User: How can an antibody grip a surface where exposed aromatic and aliphatic side chains lie among acids and amides, which need new partners when they lose water? My target is a secretion system C-terminal sorting domain-containing protein from Chitinophagaceae.

Target sequence: MSTSTLTEDRSQKRVQRITVYPNLVTQKKFWLQLYNVEQCVFTVQLYSLAGQQVFKHFLYHADFYSNHTILLPNHLPRGIYKVAVRYGDNHYVQPIVID

Starting Fv: VH: EVQLVQSGAEVKKPGESLKISCKGSGYDVEELLIGWVRQMPGKGLEWMGMIFIPESVIRYSPSFQGQVTISADKSITTAYLQWSSLKASDTAMYYCARQVFGPQRVTNAPWGQGTLVTVSS VL: DIVMTQTPLSSPVTLGQPASISCRSSQSLLSSSGNNALSWLQQRPGQPPRLLIYKASNRASGVPDRFSGSGAGTDFTLKISRVEAEDVGVYYCMQTLEALRTFGGGTKVEIK

The two are predicted to dock like this:
Amino acid sequence: MSTSTLTEDRSQKRVQRITVYPNLVTQKKFWLQLYNVEQCVFTVQLYSLAGQQVFKHFLYHADFYSNHTILLPNHLPRGIYKVAVRYGDNHYVQPIVID
Amino acid sequence: EVQLVQSGAEVKKPGESLKISCKGSGYDVEELLIGWVRQMPGKGLEWMGMIFIPESVIRYSPSFQGQVTISADKSITTAYLQWSSLKASDTAMYYCARQVFGPQRVTNAPWGQGTLVTVSS
Amino acid sequence: DIVMTQTPLSSPVTLGQPASISCRSSQSLLSSSGNNALSWLQQRPGQPPRLLIYKASNRASGVPDRFSGSGAGTDFTLKISRVEAEDVGVYYCMQTLEALRTFGGGTKVEIK
């Protein structure tokens, strides 16, 4: 089950959402959905439990909604990782399991 | 350090094609978001569109959709602006500019020096 | 498209006196990050534009502290506390909220 961040913009009356899914990654890819968030460059990083950055990818959110497929290196060991999504002055962190 | 260098001035006739360039240096290509701006003689700035080079994501202003082609060569960190058939009304100064994102990356947002395009019979 | 309206069109100023330029947007520029996505550019005669202010109030690198930006939402102001000869040129606001940027019409600052 994926998790998402919801930020309510009082001046806009629209819900803002970042969704990373799935939580259990079996095909060396996951998806990032961006809804009504800042239209800018996002940095997607993957960290091992030891804190080592093992993956980094830049993408551009240029619309009200975008969906991005994040392809992971084939050599990553199975285990628990942290996905960090950075944009502007914000960041969002979520664990995932690579199987 | 961080620079955008544009190709030189062009003098063309109506109906001719043209491709001008904007080469970045001192940047990681993975972060390059380049905008194109037109300034007609004696006029203000007009946003034409931009390209996020790593993913080739392109967005045009409605006024320029179908009028120009924005593209890039990632291997040499270069963005392009291209006309298939120039008109006299395309006479203008054309700038490229690195677009700012994130506070730690906003120490400088350089503009290229400009490329003067003159289209006349 | 987000329409940007600048006033005045021309601002003749005595050396050493302040100048103030207004920019209004057709919709709020407050981003999901809580920043106002408004930049100010300076174009000196014969030169390319350069970034002066980003996020409404942050000076870009190398910009003198006599330049200041303020405002939020739909209303923004660029101030030059003491105009110097090198400040002659055209000033533009630009919204950076949407991928497709839009500019104000420009304000010419000149010495009278």
């Amino acid at each position: 089950m994926s998790t998402s961040t919801l930020t309510e913009d009082r001046s806009q009356k629209r819900v803002q959402r970042i969704t990373v899914y799935p939580n259990l990654v079996t095909q060396k890819k996951f998806w990032l959905q961006l809804y009504n968030v800042e239209q800018c460059v996002f940095t997607v990083q993957l960290y091992s439990l030891a804190g080592q950055q093992v993956f980094k990818h830049f993408l551009y959110h240029a619309d009200f909604y975008s969906n991005h497929t994040i392809l992971l290196p084939n050599h990553l060991p199975r285990g628990i990782y942290k996905v960090a999504v950075r944009y502007g002055d914000n960041h969002y962190v979520q664990p995932i399991v690579i199987d | 350090e961080v620079q955008l260098v544009q190709s030189g001035a062009e003098v063309k006739k109506p109906g001719e094609s043209l491709k001008i360039s904007c080469k970045g240096s001192g940047y990681d290509v993975e972060e390059l978001l380049i905008g194109w701006v037109r300034q007609m003689p004696g006029k203000g700035l007009e946003w034409m569109g931009m390209i996020f080079i790593p993913e080739s994501v392109i967005r045009y202003s409605p006024s320029f959709q179908g009028q120009v082609t924005i593209s890039a060569d990632k291997s040499i960190t270069t963005a392009y602006l291209q006309w298939s058939s120039l008109k006299a009304s395309d006479t203008a100064m054309y700038y490229c500019a690195r677009q700012v994102f994130g506070p730690q990356r906003v120490t400088n947002a350089p503009w290229g020096q400009g490329t003067l395009v003159t289209v006349s019979s | 498209d987000i329409v940007m309206t600048q006033t005045p069109l021309s601002s003749p100023v005595t050396l050493g006196q302040p100048a103030s330029i207004s920019c209004r947007s057709s919709q709020s520029l407050l981003s999901s990050s809580g920043n106002n996505a408004l930049s100010w550019l300076q174009q000196r005669p014969g030169q390319p534009p350069r970034l002066l202010i980003y996020k409404a109030s942050n000076r870009a690198s190398g910009v003198p502290d006599r330049f200041s930006g303020s405002g939020a939402g739909t209303d923004f102001t660029l101030k030059i506390s003491r105009v110097e000869a090198e400040d002659v040129g055209v000033y533009y606001c630009m919204q950076t909220l949407e991928a497709l940027r839009t500019f104000g019409g420009g304000t010419k600052v000149e010495i009278k």

Reply: It has to combine nonpolar packing with well-placed polar groups. Here VH covers the target's strand residues Val41, Phe58, Leu59 and Tyr60, while VL meets the loops around Glu38, Gln39 and Asp89. All structures and outcomes here come from computation, not measurement. Binder residues carry VH or VL, target residues have no prefix, and numbering is sequential along each chain.

User: What does VL N35S/L97T do?

Reply: It is predicted to impair binding. VL Asn35 only grazes Asp89, as VL Leu97 does Gln39, yet with both shortened the antibody has no reliable placement. Such faint contacts do not explain the loss, and the start remains the incumbent, the best design so far.

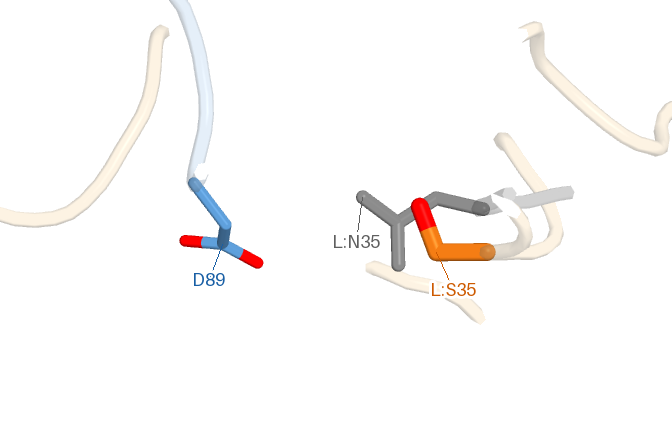
VL N35S is shown with Asp89, with the old side chain gray, the new one orange and the target blue. Here and below, any dashes link polar atoms that lie close in one sampled model; the text goes by what most predictions agree on, which may be fewer bonds.

User: And VH R59M with VL K55R?

Reply: Computed binding goes down. VH Arg59 packs against Ala62 and forms a salt bridge with Asp63, while VL Lys55 pairs with Asp89. The mutant's pose is uncertain. Methionine removes a charge whereas arginine keeps one, so the Asp63 bridge is the likelier casualty, although neither mutation is isolated.

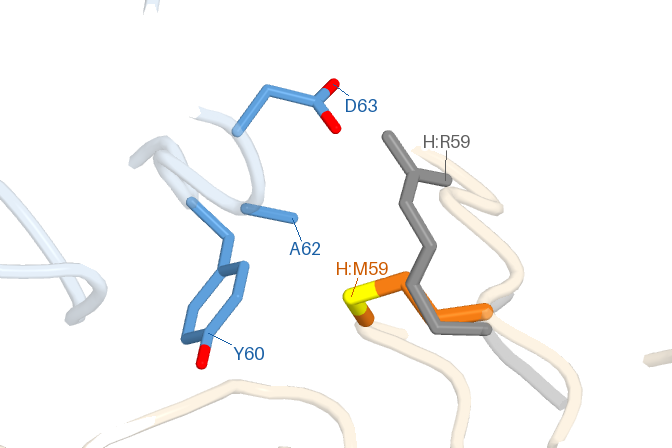
VH R59M is shown with Tyr60, Ala62 and Asp63.

User: How does VH E55R/P103A fare?

Reply: Predicted affinity is about the same, so the incumbent stays. VH Glu55 touches Leu59 and hydrogen-bonds to the Tyr60 backbone; arginine instead bonds to His57 and the Phe58 backbone. VH Pro103 scarcely reaches Gly88, whereas alanine makes a backbone-to-backbone hydrogen bond with it. The exchanges may simply balance.

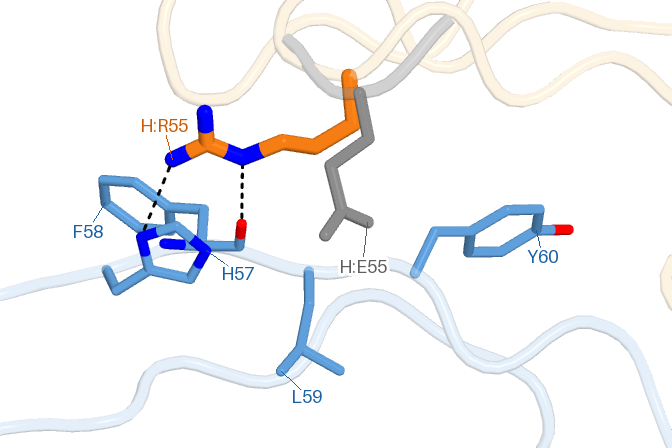
VH E55R appears beside His57, Phe58, Leu59 and Tyr60.

User: What about VH E55L?

Reply: This mutation is predicted to destabilize the complex, and no dependable pose emerges. Leucine's side chain cannot replace the hydrogen bond to the Tyr60 backbone. Since glutamate and arginine both find partners along this strand, hydrogen bonding probably matters more here than the sign of the charge.

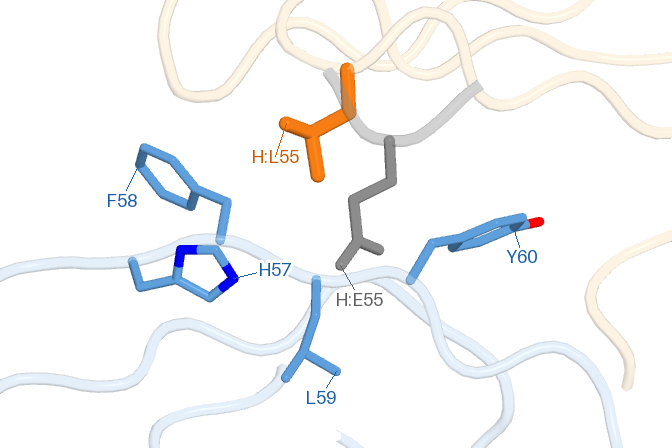
VH E55L is drawn with His57, Phe58, Leu59 and Tyr60.

User: What happens with VL S28I?

Reply: Computed binding is essentially unchanged. Neither serine nor isoleucine makes a lasting target contact from this CDR-L1 position, so the added nonpolar surface apparently has nothing to cover. The mutation is not kept.

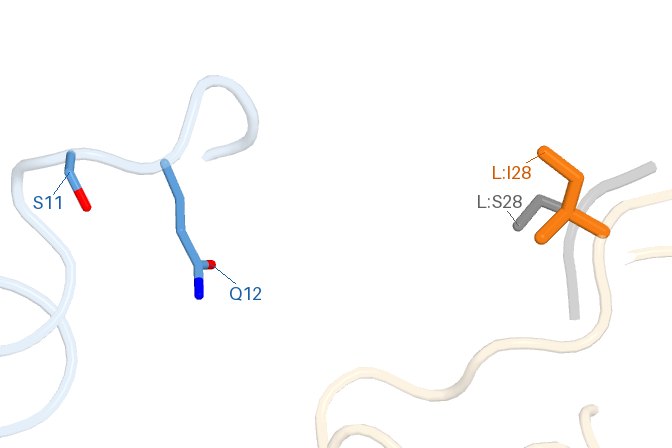
VL S28I is shown with Ser11 and Gln12.

User: And VH F52R?

Reply: It is expected to be a weaker binder. VH Phe52 lies against Val41, Phe58, Leu59 and Tyr60, and the arginine variant cannot be placed with confidence. A flexible, charged side chain is presumably a poor substitute for a flat ring on this hydrophobic patch.

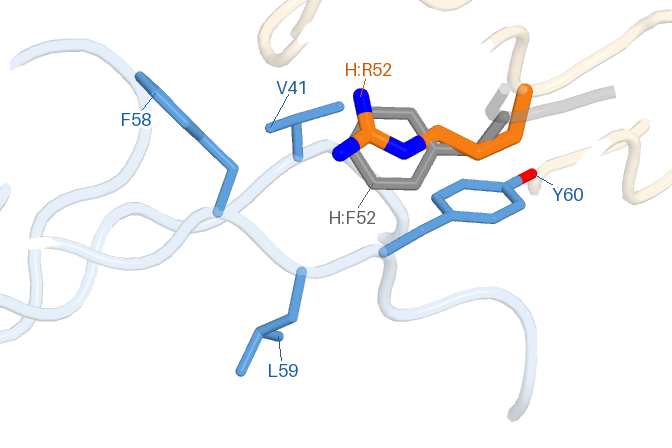
VH F52R appears with Val41, Phe58, Leu59 and Tyr60.

User: What does VL E98D do?

Reply: Predicted affinity decreases. VL Glu98 in CDR-L3 only brushes Gln39; aspartate keeps the charge with one methylene less, yet leaves the binding geometry unresolved. The contacts offer no clear reason.

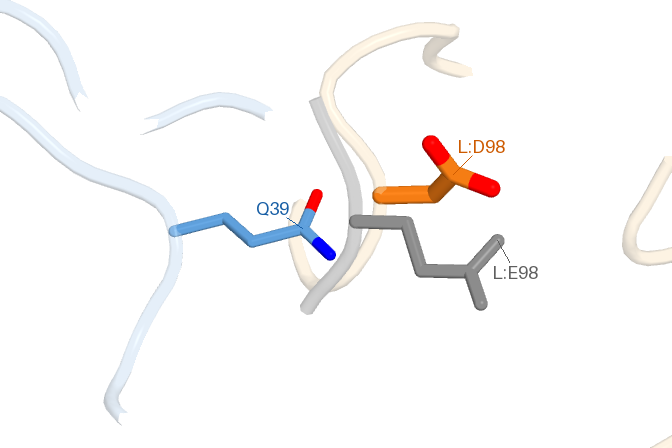
VL E98D is drawn with Gln39.

User: How about VH L33V?

Reply: It is predicted to improve binding and becomes the incumbent. Both side chains pack against Tyr60. With valine, VH Gln99 gains a hydrogen bond to Tyr60 and VL Ser32 one to Gln16, while VH Glu55 lets go of Leu59 and the Tyr60 backbone, and VL Ser32 of Val37. The shorter side chain may let the antibody settle differently around the tyrosine.

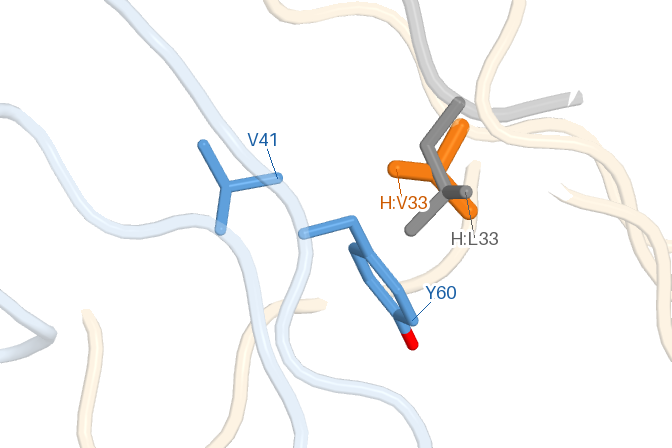
VH L33V is shown with Val41 and Tyr60.

User: On that background, what does VL S33F/L97F do?

Reply: Computed binding goes up, and both mutations are carried forward. VL Phe33 trades serine's hydrogen bonds to Glu38 for packing against Ile18, Tyr87 and Asn90. VL Leu97 touches Lys13 in this background, whereas phenylalanine rests on Val37 and Glu38 and pairs backbones with Gln39. The VL Leu30 backbone also bonds to Gln16 and VL Glu98 meets Gln39, though VH Glu55 loses a bond to His57. Broader packing plausibly helps, but this step cannot divide the credit.

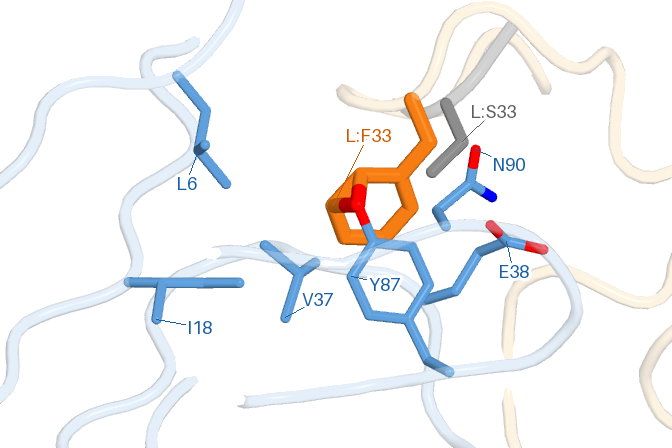
VL S33F appears with Leu6, Ile18, Val37, Glu38, Tyr87 and Asn90.

User: What about VH F52W with VL A99W?

Reply: The pair is predicted to destabilize the complex. VH Trp52 covers the same residues as phenylalanine. VL Trp99 keeps alanine's backbone bond to Gln39 and contact with Tyr60, adding packing against Gln39, Cys40, Val41 and Ala62, while VL Phe33 reaches His91. However, VH Gln99 loses its bond to Tyr60. Crowding around that tyrosine could outweigh the extra contact, with either tryptophan responsible.

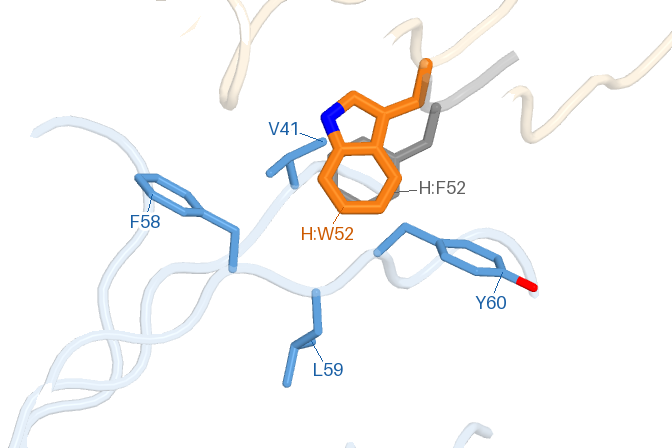
VH F52W is drawn with Val41, Phe58, Leu59 and Tyr60.

User: And VH R59Y with VL F97Y?

Reply: Predicted affinity decreases sharply, and no trustworthy pose remains. Tyrosine cannot reproduce the salt bridge from VH Arg59 to Asp63, and in VL it adds a hydroxyl to the ring lying against Val37 and Glu38. The lost charge, a poorly accommodated hydroxyl or both could be the cause.

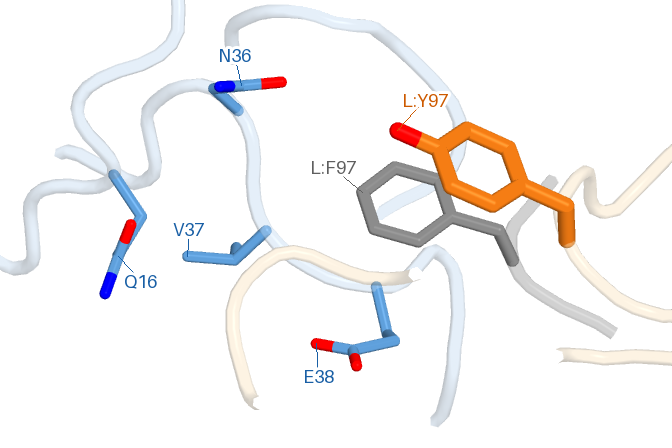
VL F97Y is shown with Gln16, Asn36, Val37 and Glu38.

User: How does VL S31R fare?

Reply: It is predicted to impair binding. Arginine touches Glu38 as serine does, without forming a salt bridge. Meanwhile the backbones of VL Leu30 and VL Ser32 lose their bonds to Gln16, and VL Phe97 leaves Val37, suggesting that the bulk displaces CDR-L1.

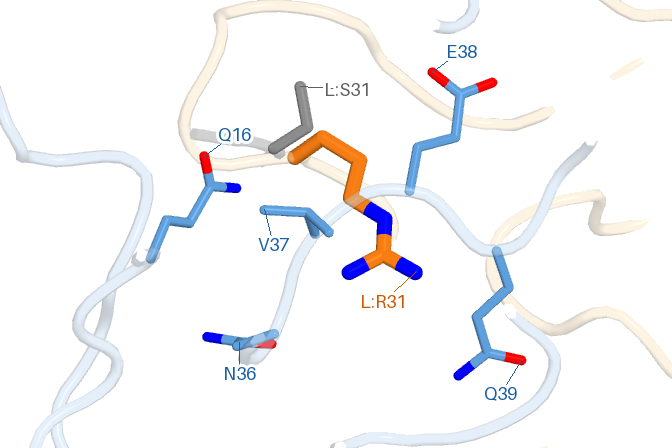
VL S31R appears with Gln16, Asn36, Val37, Glu38 and Gln39.

User: What does VL A99Y do?

Reply: This variant is expected to be a much weaker binder. VL Ala99 sits against Tyr60 with its backbone bonded to Gln39, and with tyrosine the complex has no convincing arrangement. A large ring probably fits poorly here, although the contacts do not explain why the double tryptophan variant still finds a pose.

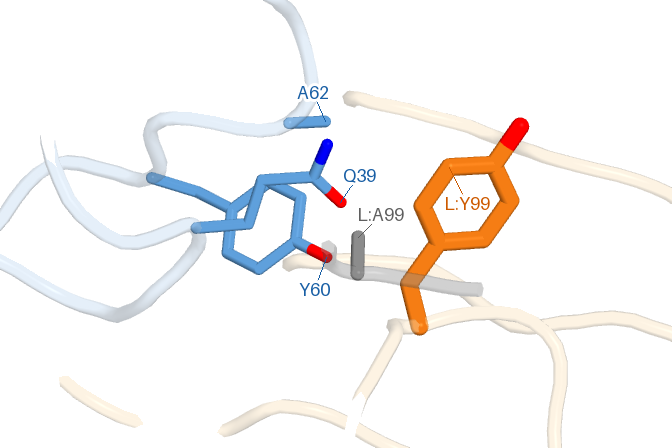
VL A99Y is drawn with Gln39, Tyr60 and Ala62.

User: And VL E98Q/A99T?

Reply: Predicted affinity holds roughly level, so the incumbent stays. VL Gln98 lies against Gln39 just as glutamate does. VL Thr99 retains alanine's contacts and adds hydrogen bonds to Gln39, Tyr60 and the Ala62 backbone, but VH Gln99 loses its bond to Tyr60. That loss, or the removed charge, may offset the new bonds.

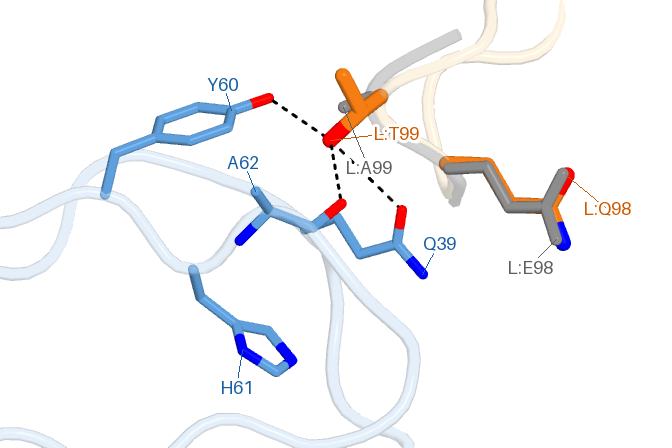
VL E98Q/A99T is shown with Gln39, Tyr60, His61 and Ala62.

User: What happens with VH Q99M?

Reply: Computed binding goes down. VH Gln99 in CDR-H3 hydrogen-bonds to Tyr60, whereas methionine holds no steady contact with the target. The two are similar in size, so the amide seems to be what counts in this incumbent.

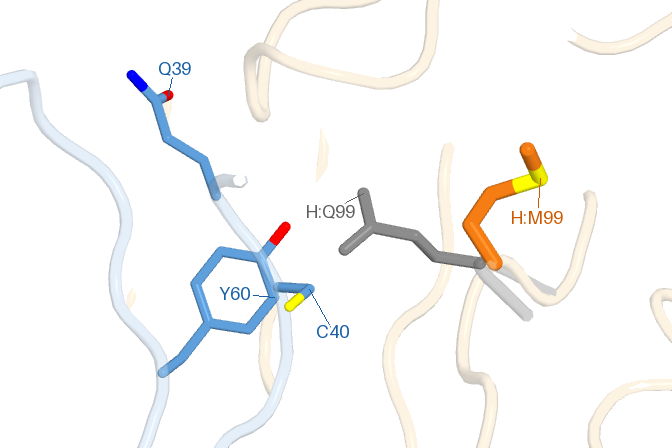
VH Q99M appears with Gln39, Cys40 and Tyr60.

User: How about VL F97A?

Reply: It is predicted to destabilize the complex severely. Packing against Val37 and Glu38 and the backbone bond to Gln39 give way to a glancing touch on Gln39. VL Leu30 and VL Ser32 lose their backbone bonds to Gln16, and VH Phe101 shifts from Val41 to Glu38. This single mutation suggests that the ring helps position the neighbouring loops.

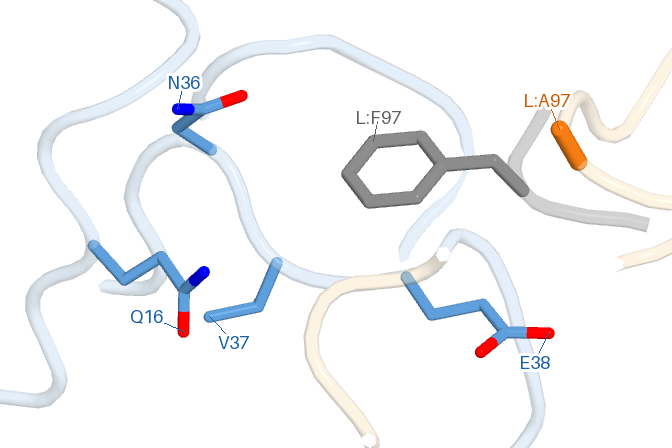
VL F97A is drawn with Gln16, Asn36, Val37 and Glu38.

User: What does VH E30D do?

Reply: Computed binding hardly moves, and the incumbent is retained. Either acid rests against Phe58, so side-chain length seems unimportant here. VH Phe101 loses contact with Cys40 at no evident cost.

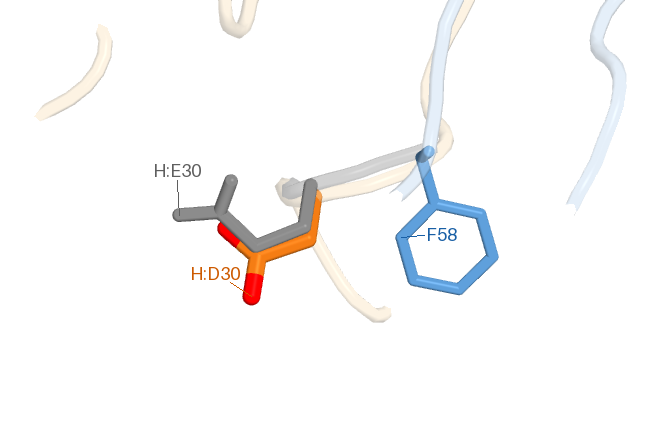
VH E30D is shown with Phe58.

User: And VL F33S/A99T?

Reply: The pair is predicted to stabilize the complex and becomes the incumbent. The restored VL Ser33 exchanges packing against Ile18, Tyr87 and Asn90 for hydrogen bonds to Glu38 and Asn90. VL Thr99 again adds bonds to Gln39, Tyr60 and the Ala62 backbone. VH Glu55 regains His57, while the bond from VH Gln99 to Tyr60 and the CDR-L1 backbone bonds to Gln16 disappear. Threonine brings no net gain alongside VL E98Q, so the benefit may come from serine or from the combination.

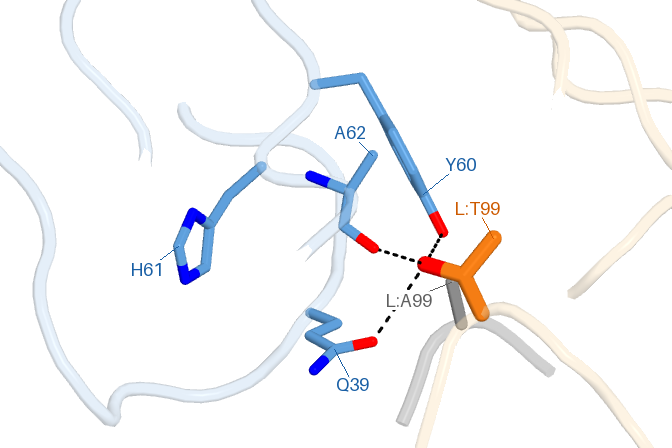
VL A99T appears with Gln39, Tyr60, His61 and Ala62.

User: Which design ranks highest overall?

Reply: The one carrying VH L33V and VL L97F/A99T. It is expected to be a much stronger binder than the start, with moderate confidence in its modelled interface.

Its sequence: VH: EVQLVQSGAEVKKPGESLKISCKGSGYDVEELVIGWVRQMPGKGLEWMGMIFIPESVIRYSPSFQGQVTISADKSITTAYLQWSSLKASDTAMYYCARQVFGPQRVTNAPWGQGTLVTVSS VL: DIVMTQTPLSSPVTLGQPASISCRSSQSLLSSSGNNALSWLQQRPGQPPRLLIYKASNRASGVPDRFSGSGAGTDFTLKISRVEAEDVGVYYCMQTFETLRTFGGGTKVEIK

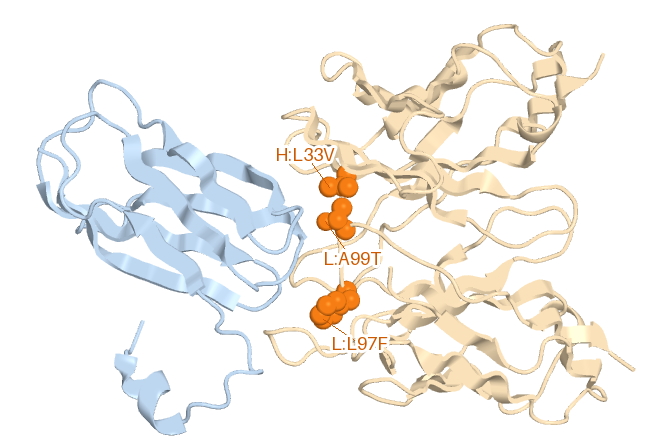
The whole complex shows the target in pale blue and the binder in pale orange, with side chains that differ from the start as orange spheres.

User: What does this target want from a binder?

Reply: The predictions favor a hydrophobic centre with polar partners around it. VH Phe52 supplies a ring over Val41, Phe58, Leu59 and Tyr60, supported by VH Met50 and VH Phe101, with compact valine preferred to leucine at VH position 33. At the rim, VH Arg59 and VL Lys55 pair with Asp63 and Asp89, though neither is varied alone, and VH position 55 suits a hydrogen-bonding side chain.

In VL, the favored combination puts small hydroxyl-bearing residues at positions 31, 33 and 99, facing Glu38, Asn90, Gln39 and Tyr60. Phenylalanine is strongly preferred to alanine at VL position 97, although that comparison has VL Phe33 present, and VL Phe97 is not among the top design's steady contacts.

The predictions argue against arginine at VH position 52 or VL position 31, nonpolar replacements for VH Glu55 or VH Gln99, shortening VL Glu98, and large rings at VL position 99. Additional contacts alone do not ensure better computed binding, so each mutation needs checking for the bonds it displaces elsewhere.